# Mutating a minibinder against a Leptospira DUF4087 protein

The target is a DUF4087 domain-containing protein from Leptospira.

Target sequence: MERGKFEKRCGWLVNPTHSNIWLHDRDAEWIIAIQGGHQVSNDWEWPSFKSGQWIQTNPGGYGCACLRLRVIKETHKVLEIKTAKGISLKQCRKDPALN

Starting binder sequence: MSEKRKTITLTITEDGEVRKYPVEVLRADESGREASFQVFLPEMEKQLRADGIDTRPLQHILRVLFEQEMAQ

In silico complex, binder last:
Amino acid sequence: MERGKFEKRCGWLVNPTHSNIWLHDRDAEWIIAIQGGHQVSNDWEWPSFKSGQWIQTNPGGYGCACLRLRVIKETHKVLEIKTAKGISLKQCRKDPALN
Amino acid sequence: MSEKRKTITLTITEDGEVRKYPVEVLRADESGREASFQVFLPEMEKQLRADGIDTRPLQHILRVLFEQEMAQ
């Protein structure tokens, strides 16, 4: 459905490089942004990760997060993000569906 | 297909602690089929997991980094 409803999805929020952002939950790798390509249709706020909740890489990084978002299931594109909240890495690390 | 193997120095910062791993990323297309990547060699993946490193999100990051270098 093109206008899907907001739903909560939790998993690895992955930012490989500038303007490339994905959410890996138990169902799929959801596309939030691709450099030069897909972008969510609304302004949204990056989660405020607490100390120790973000793993920084060179470049980019990842953390564990829950988002309230609307998606296109067929293409795995995220259309809108209502909220984004960083959570402890343990929550993703203990979930066998995410590892 | 000029490069099959590339070593990427992976720098990971968790709680202010910096660790570095020389990770070999392999392009597996030796037959002319669409390229696939084996991001971690088995021994490196074993060491990363023993160190408590989250290999699944890192696989995605390294794949994107490798693909961006190949596009240049």

All structures and effects described here are computed predictions, untested by experiment.

## Design 1: T11S and Q68Y

In the T11S/Q68Y variant, the predicted interaction with the target is preserved. In the binder's first strand, S11 keeps threonine's backbone hydrogen bond to target N58. In its second helix, Y68 still rests against target T17 but hydrogen-bonds to N20 and Q35 instead. The exchange brings no net benefit, and the starting binder remains the best design so far.

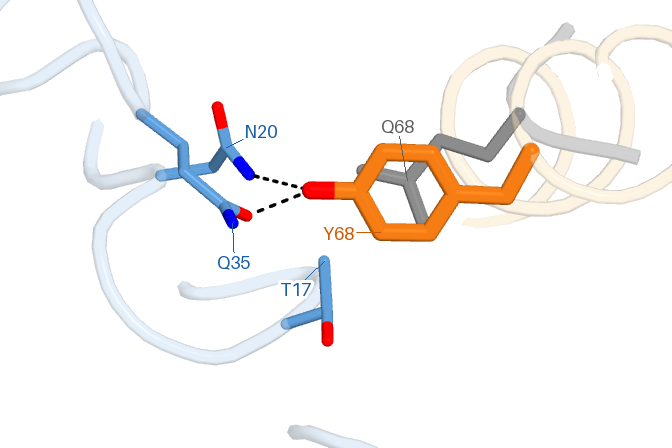
Q68Y, with the old side chain in gray, the new one in orange, and target T17, N20 and Q35 in blue. These views use one predicted model apiece and draw its polar contacts as dashes; the text goes by what most predictions agree on, which may be fewer bonds.

## Design 2: R56G

The R56G variant is predicted to bind about as strongly. Removing this second-helix side chain all but ends its contact with target N99. The binder's first strand also loses hydrogen bonds to target N58, while the helix gains contacts with target Y62 and W22 that may compensate. R56 stays.

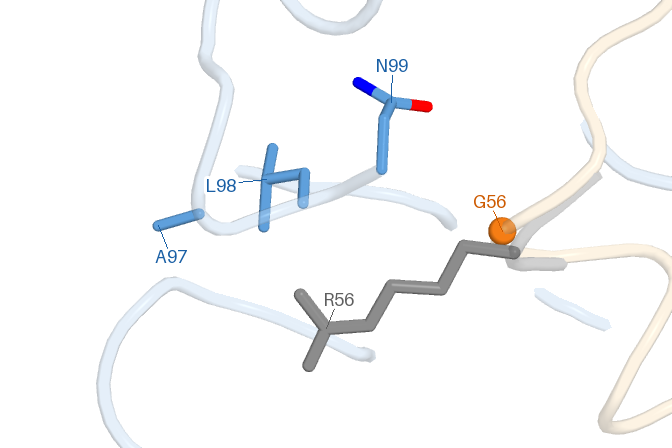
R56G beside target A97, L98 and N99.

## Design 3: T11H

With T11H, the binder is expected to bind the target much as before. Histidine, like threonine, lies against target N58 and hydrogen-bonds to it through the binder's backbone, which probably explains why the side chain can vary. T11 is retained.

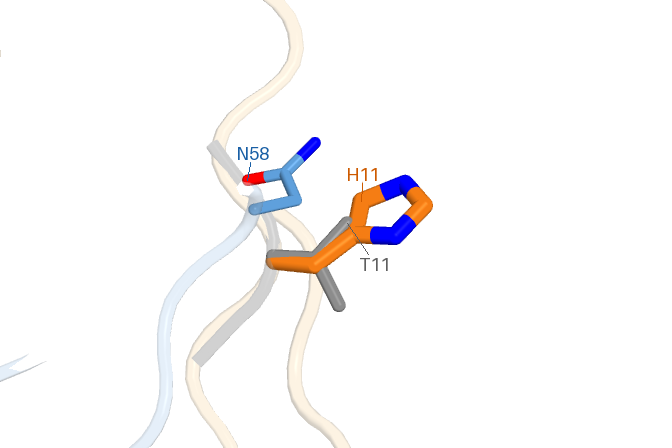
T11H beside target N58.

## Design 4: T13Y and V64F

With T13Y and V64F, the computed affinity stays about where it was. In the binder's first strand, Y13 keeps the backbone pairing with target Q56 and adds packing against Q56, T57 and N58. In the second helix, F64 reaches beyond valine's partner, target P16, to T17, N20 and W22. Binder T9 and Q68, however, lose their hydrogen bonds to the target. The pair is not carried forward.

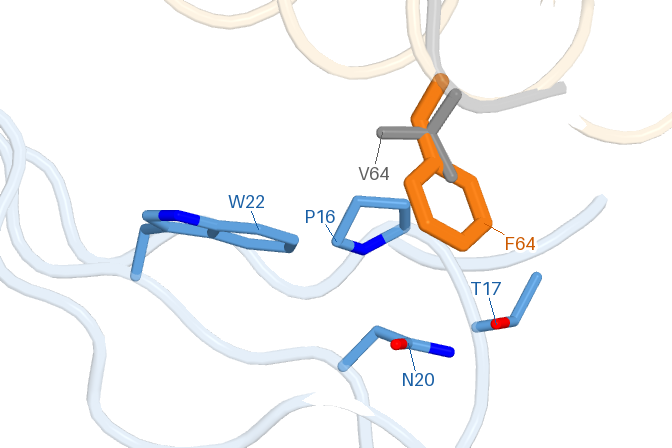
V64F among target P16, T17, N20 and W22.

## Design 5: Q68S

Where Q68S is made, the binder's predicted affinity is preserved. The short serine gives up glutamine's packing and hydrogen bond with target T17, suggesting that these contribute little. The best design so far is unchanged.

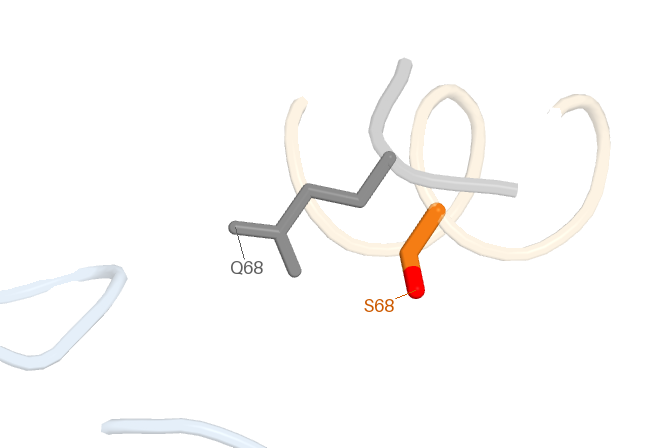
Q68S, with the old binder overlaid on the new pose and no target residue near enough to show.

## Design 6: Q68H

In the Q68H variant, the modelled interaction is about as strong as before. Histidine also lets go of target T17 and finds no lasting partner, further evidence that binder position 68 is tolerant. Glutamine stays.

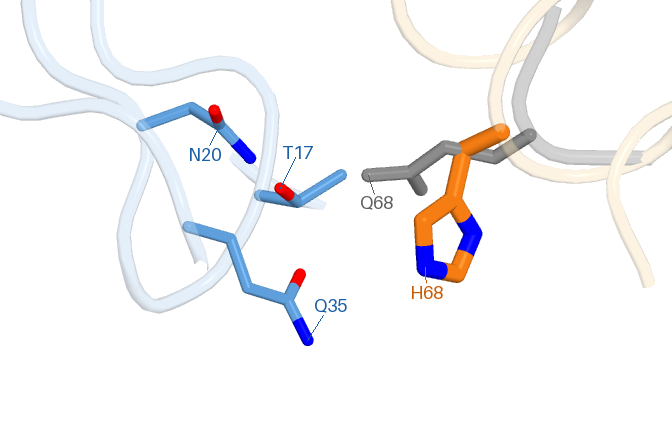
Q68H with target T17, N20 and Q35.

## Design 7: L10H

The L10H variant is predicted to bind less strongly. In the first strand, leucine only grazes target T57 and N58, whereas histidine presses against both and hydrogen-bonds to the N58 backbone. Yet binder T9 and T11 lose their backbone hydrogen bonds to that residue, and binder L58 leaves target Y62. The polar ring may make its contacts at the expense of the strand's alignment. L10 is kept.

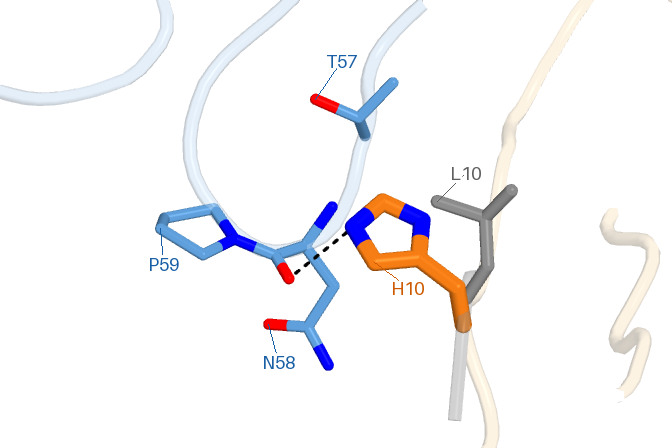
L10H beside target T57, N58 and P59.

## Design 8: V64I

With V64I, the binder is expected to hold the target much as before. The slightly larger side chain adds target W22 to its contact with P16. Nearby, binder H60 trades target H24 for E29, and binder I61 gains target Y62. These changes appear to balance, and the mutation is set aside.

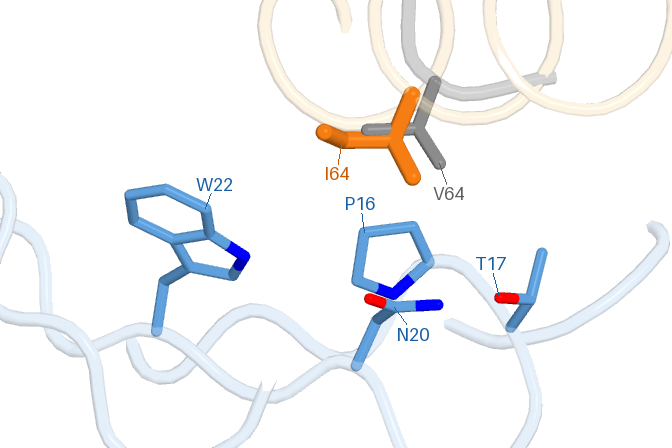
V64I among target P16, T17, N20 and W22.

## Design 9: V64F

With V64F alone, the predicted affinity for the target rises. Where valine meets only target P16, the phenyl ring spans P16, T17, N20 and W22. Proline and tryptophan offer good surfaces for an aromatic ring, and this packing plausibly outweighs the hydrogen bonds lost from binder H60 to target H24 and from binder Q68 to target T17.

This becomes the best design so far. It also suggests that T13Y, despite its added contacts, cancels the benefit in design 4.

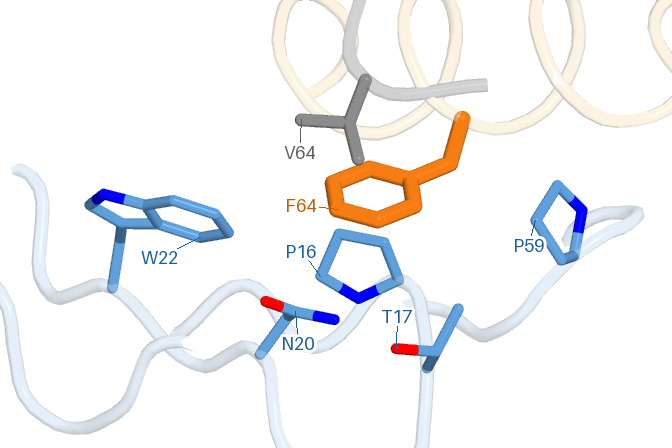
V64F among target P16, T17, N20, W22 and P59.

## Design 10: T9L

Where T9L is added, the computed affinity holds steady. This first-strand position hydrogen-bonds to target N58 through its backbone, which leucine can do too. New contacts from binder L10 to target T57 and from binder R56 to target N99 bring no clear advantage, so T9 stays.

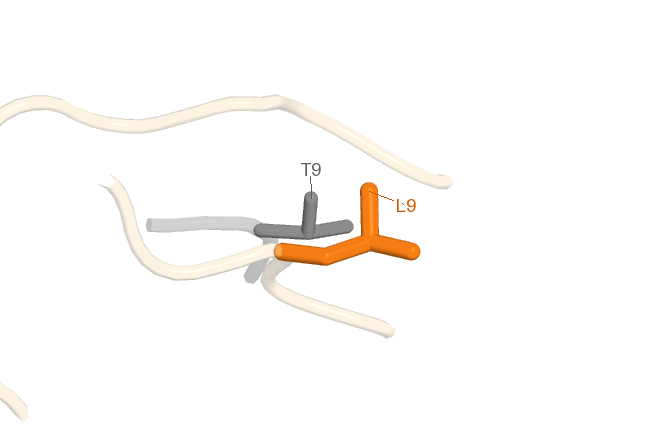
T9L, with no target residue close enough to draw.

## Design 11: E14M

In the E14M variant, the predicted interaction with the target is weakened. The first-strand glutamate lies against target I55 and forms a salt bridge with R93. Uncharged methionine keeps neither contact, and binder T9 loses its hydrogen bond to target N58. Although the second helix gains contacts with target N99 and H24, the strand seems to have lost an anchor. E14 is retained.

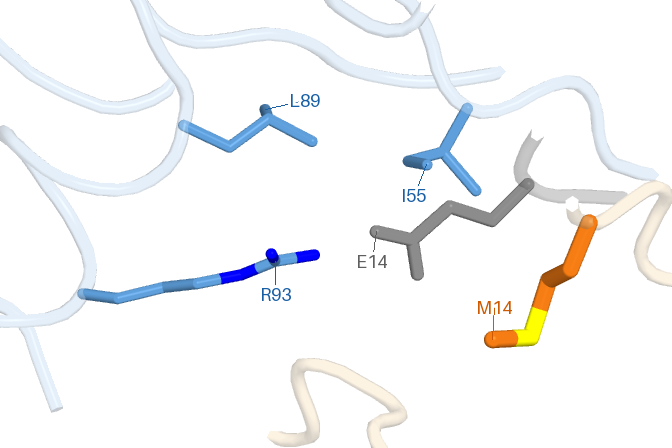
E14M with target I55, L89 and R93.

## Design 12: Q47A and E67L

The Q47A/E67L variant is predicted to bind more strongly. Binder positions 47, in the first helix, and 67, in the second, make no lasting target contact before or after, so contacts do not explain the gain. Alanine and leucine both suit helices and might steady the fold, but their effects cannot be separated. Both join V64F in the best design so far.

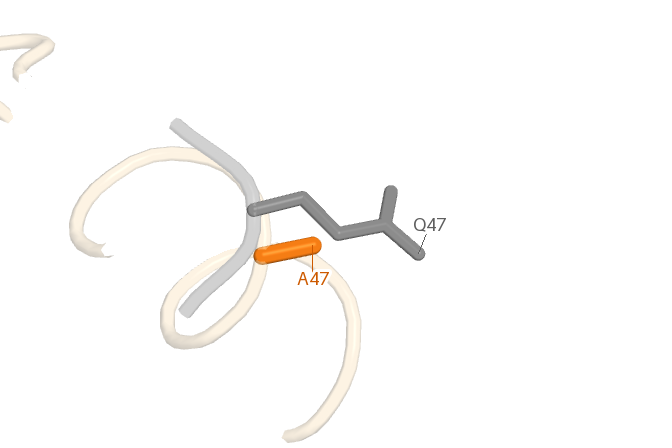
Q47A, with no target residue near enough to show.

## Design 13: D54N

With D54N, the binder is expected to bind about as avidly as before. The aspartate, in a binder loop, touches target W12, hydrogen-bonds to Y62 and forms a salt bridge with R93. Neutral asparagine instead hydrogen-bonds to target N99 and the L98 backbone. Binder E14 and R56 also gain contacts with target L89 and A97, respectively. The loop's salt bridge thus looks replaceable, but the mutation is not adopted.

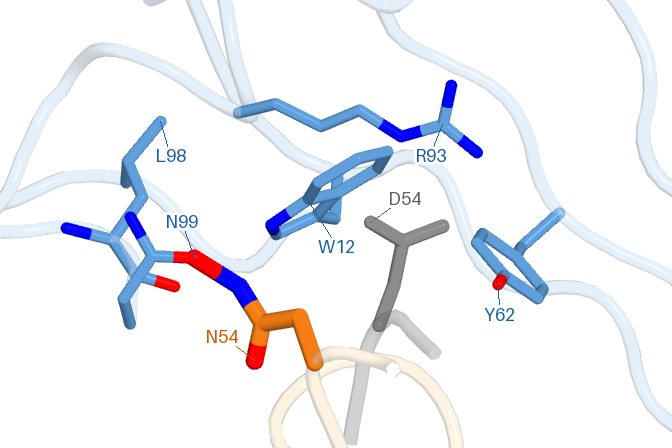
D54N among target W12, Y62, R93, L98 and N99.

## Design 14: I12M

With I12M, the modelled affinity falls sharply. Both side chains at this first-strand position only brush target I55, Q56 and T57, so the contacts leave the drop unexplained. Perhaps isoleucine, whose branching near the backbone suits strands, supports the local structure better than flexible methionine. I12 stays.

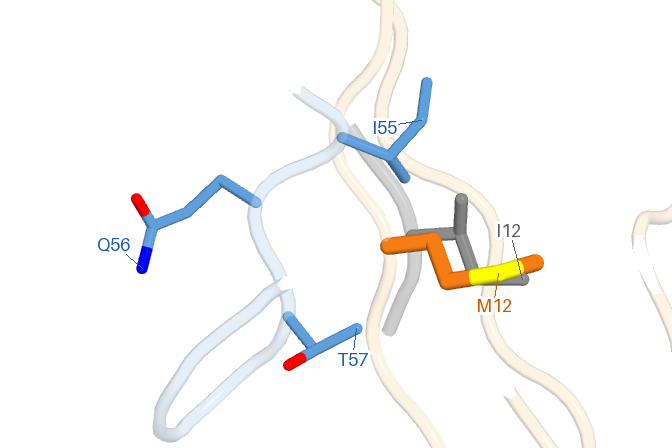
I12M beside target I55, Q56 and T57.

## Design 15: S36L

Where S36L is made, the binder's predicted affinity climbs. Neither residue at this first-helix position engages the target consistently, and the only interface change is that binder I61 leaves target T57. The gain may instead come from within the binder, since leucine favors helices more than serine does. S36L joins the best design so far.

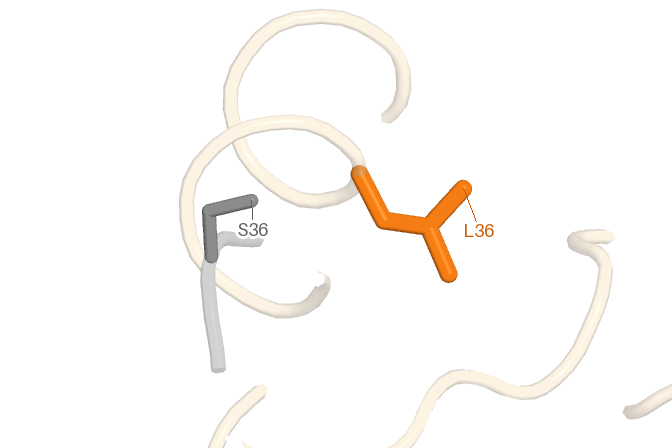
S36L, with the old binder overlaid on the new pose and no target residue close enough to draw.

## Design 16: I12L and L58K

In the I12L/L58K variant, the computed interaction is weakened. Binder L12 sits more closely against target I55 and T57 than isoleucine does, and K58, in the second helix, keeps leucine's contact with target Y62. Binder I61 regains target T57, while binder R56 loses target L98. The altered shape at position 12 or the new charge at 58 could be responsible, and neither mutation is kept.

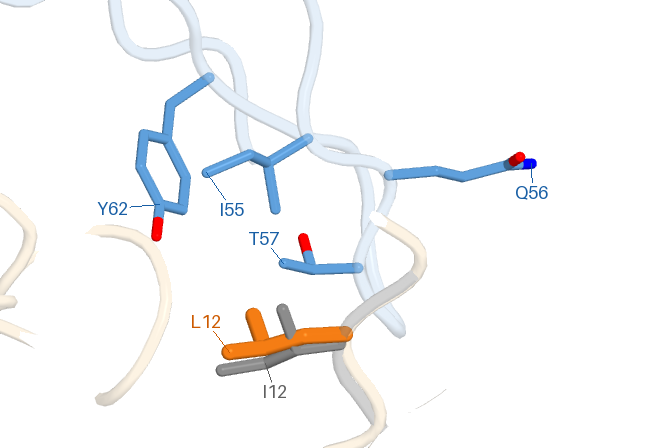
I12L with target I55, Q56, T57 and Y62.

## The resulting binder: S36L, Q47A, V64F and E67L

Design 15 is the best overall and is predicted to bind far more strongly than the starting binder, with a confidently modelled interface.

Final sequence: MSEKRKTITLTITEDGEVRKYPVEVLRADESGREALFQVFLPEMEKALRADGIDTRPLQHILRFLFLQEMAQ

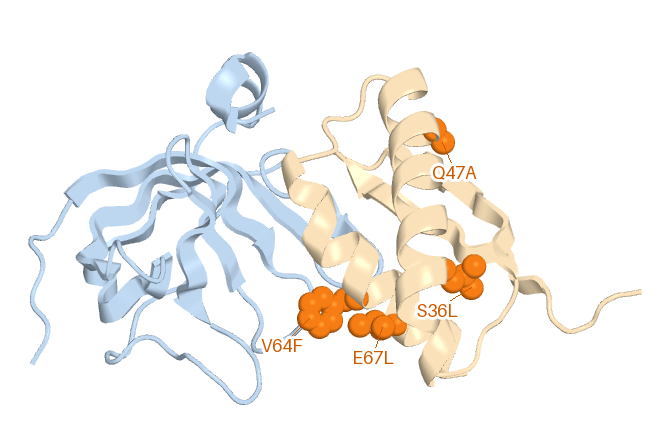
The final complex, with the target in pale blue, the binder in pale orange and the side chains changed by S36L, Q47A, V64F and E67L as orange spheres.

## What this target wants from a binder

The predictions favor a binder strand whose backbone bonds to target N58 from positions 9 and 11 and to target Q56 from position 13. Side chains at binder positions 9 and 11 can vary, but leucine is preferred at 10, isoleucine at 12, and glutamate at 14, opposite target R93.

They also favor a largely nonpolar face on the second helix. Binder P57 and L58 cover target Y62, H60 meets target W22, I61 meets target V14 and P16, and L65 meets target P59. At binder position 64, phenylalanine serves better than valine or isoleucine, probably because it spans the target patch around P16 and W22. Away from the interface, L36 and the A47/L67 pair are favored, while binder positions 54, 56 and 68 tolerate the changes tried.

The predictions argue against histidine at 10, methionine at 12 or 14, the I12L/L58K pair, and tyrosine at 13 alongside F64. Several of these add local contacts, so a mutation is best judged by its effect on the whole binder.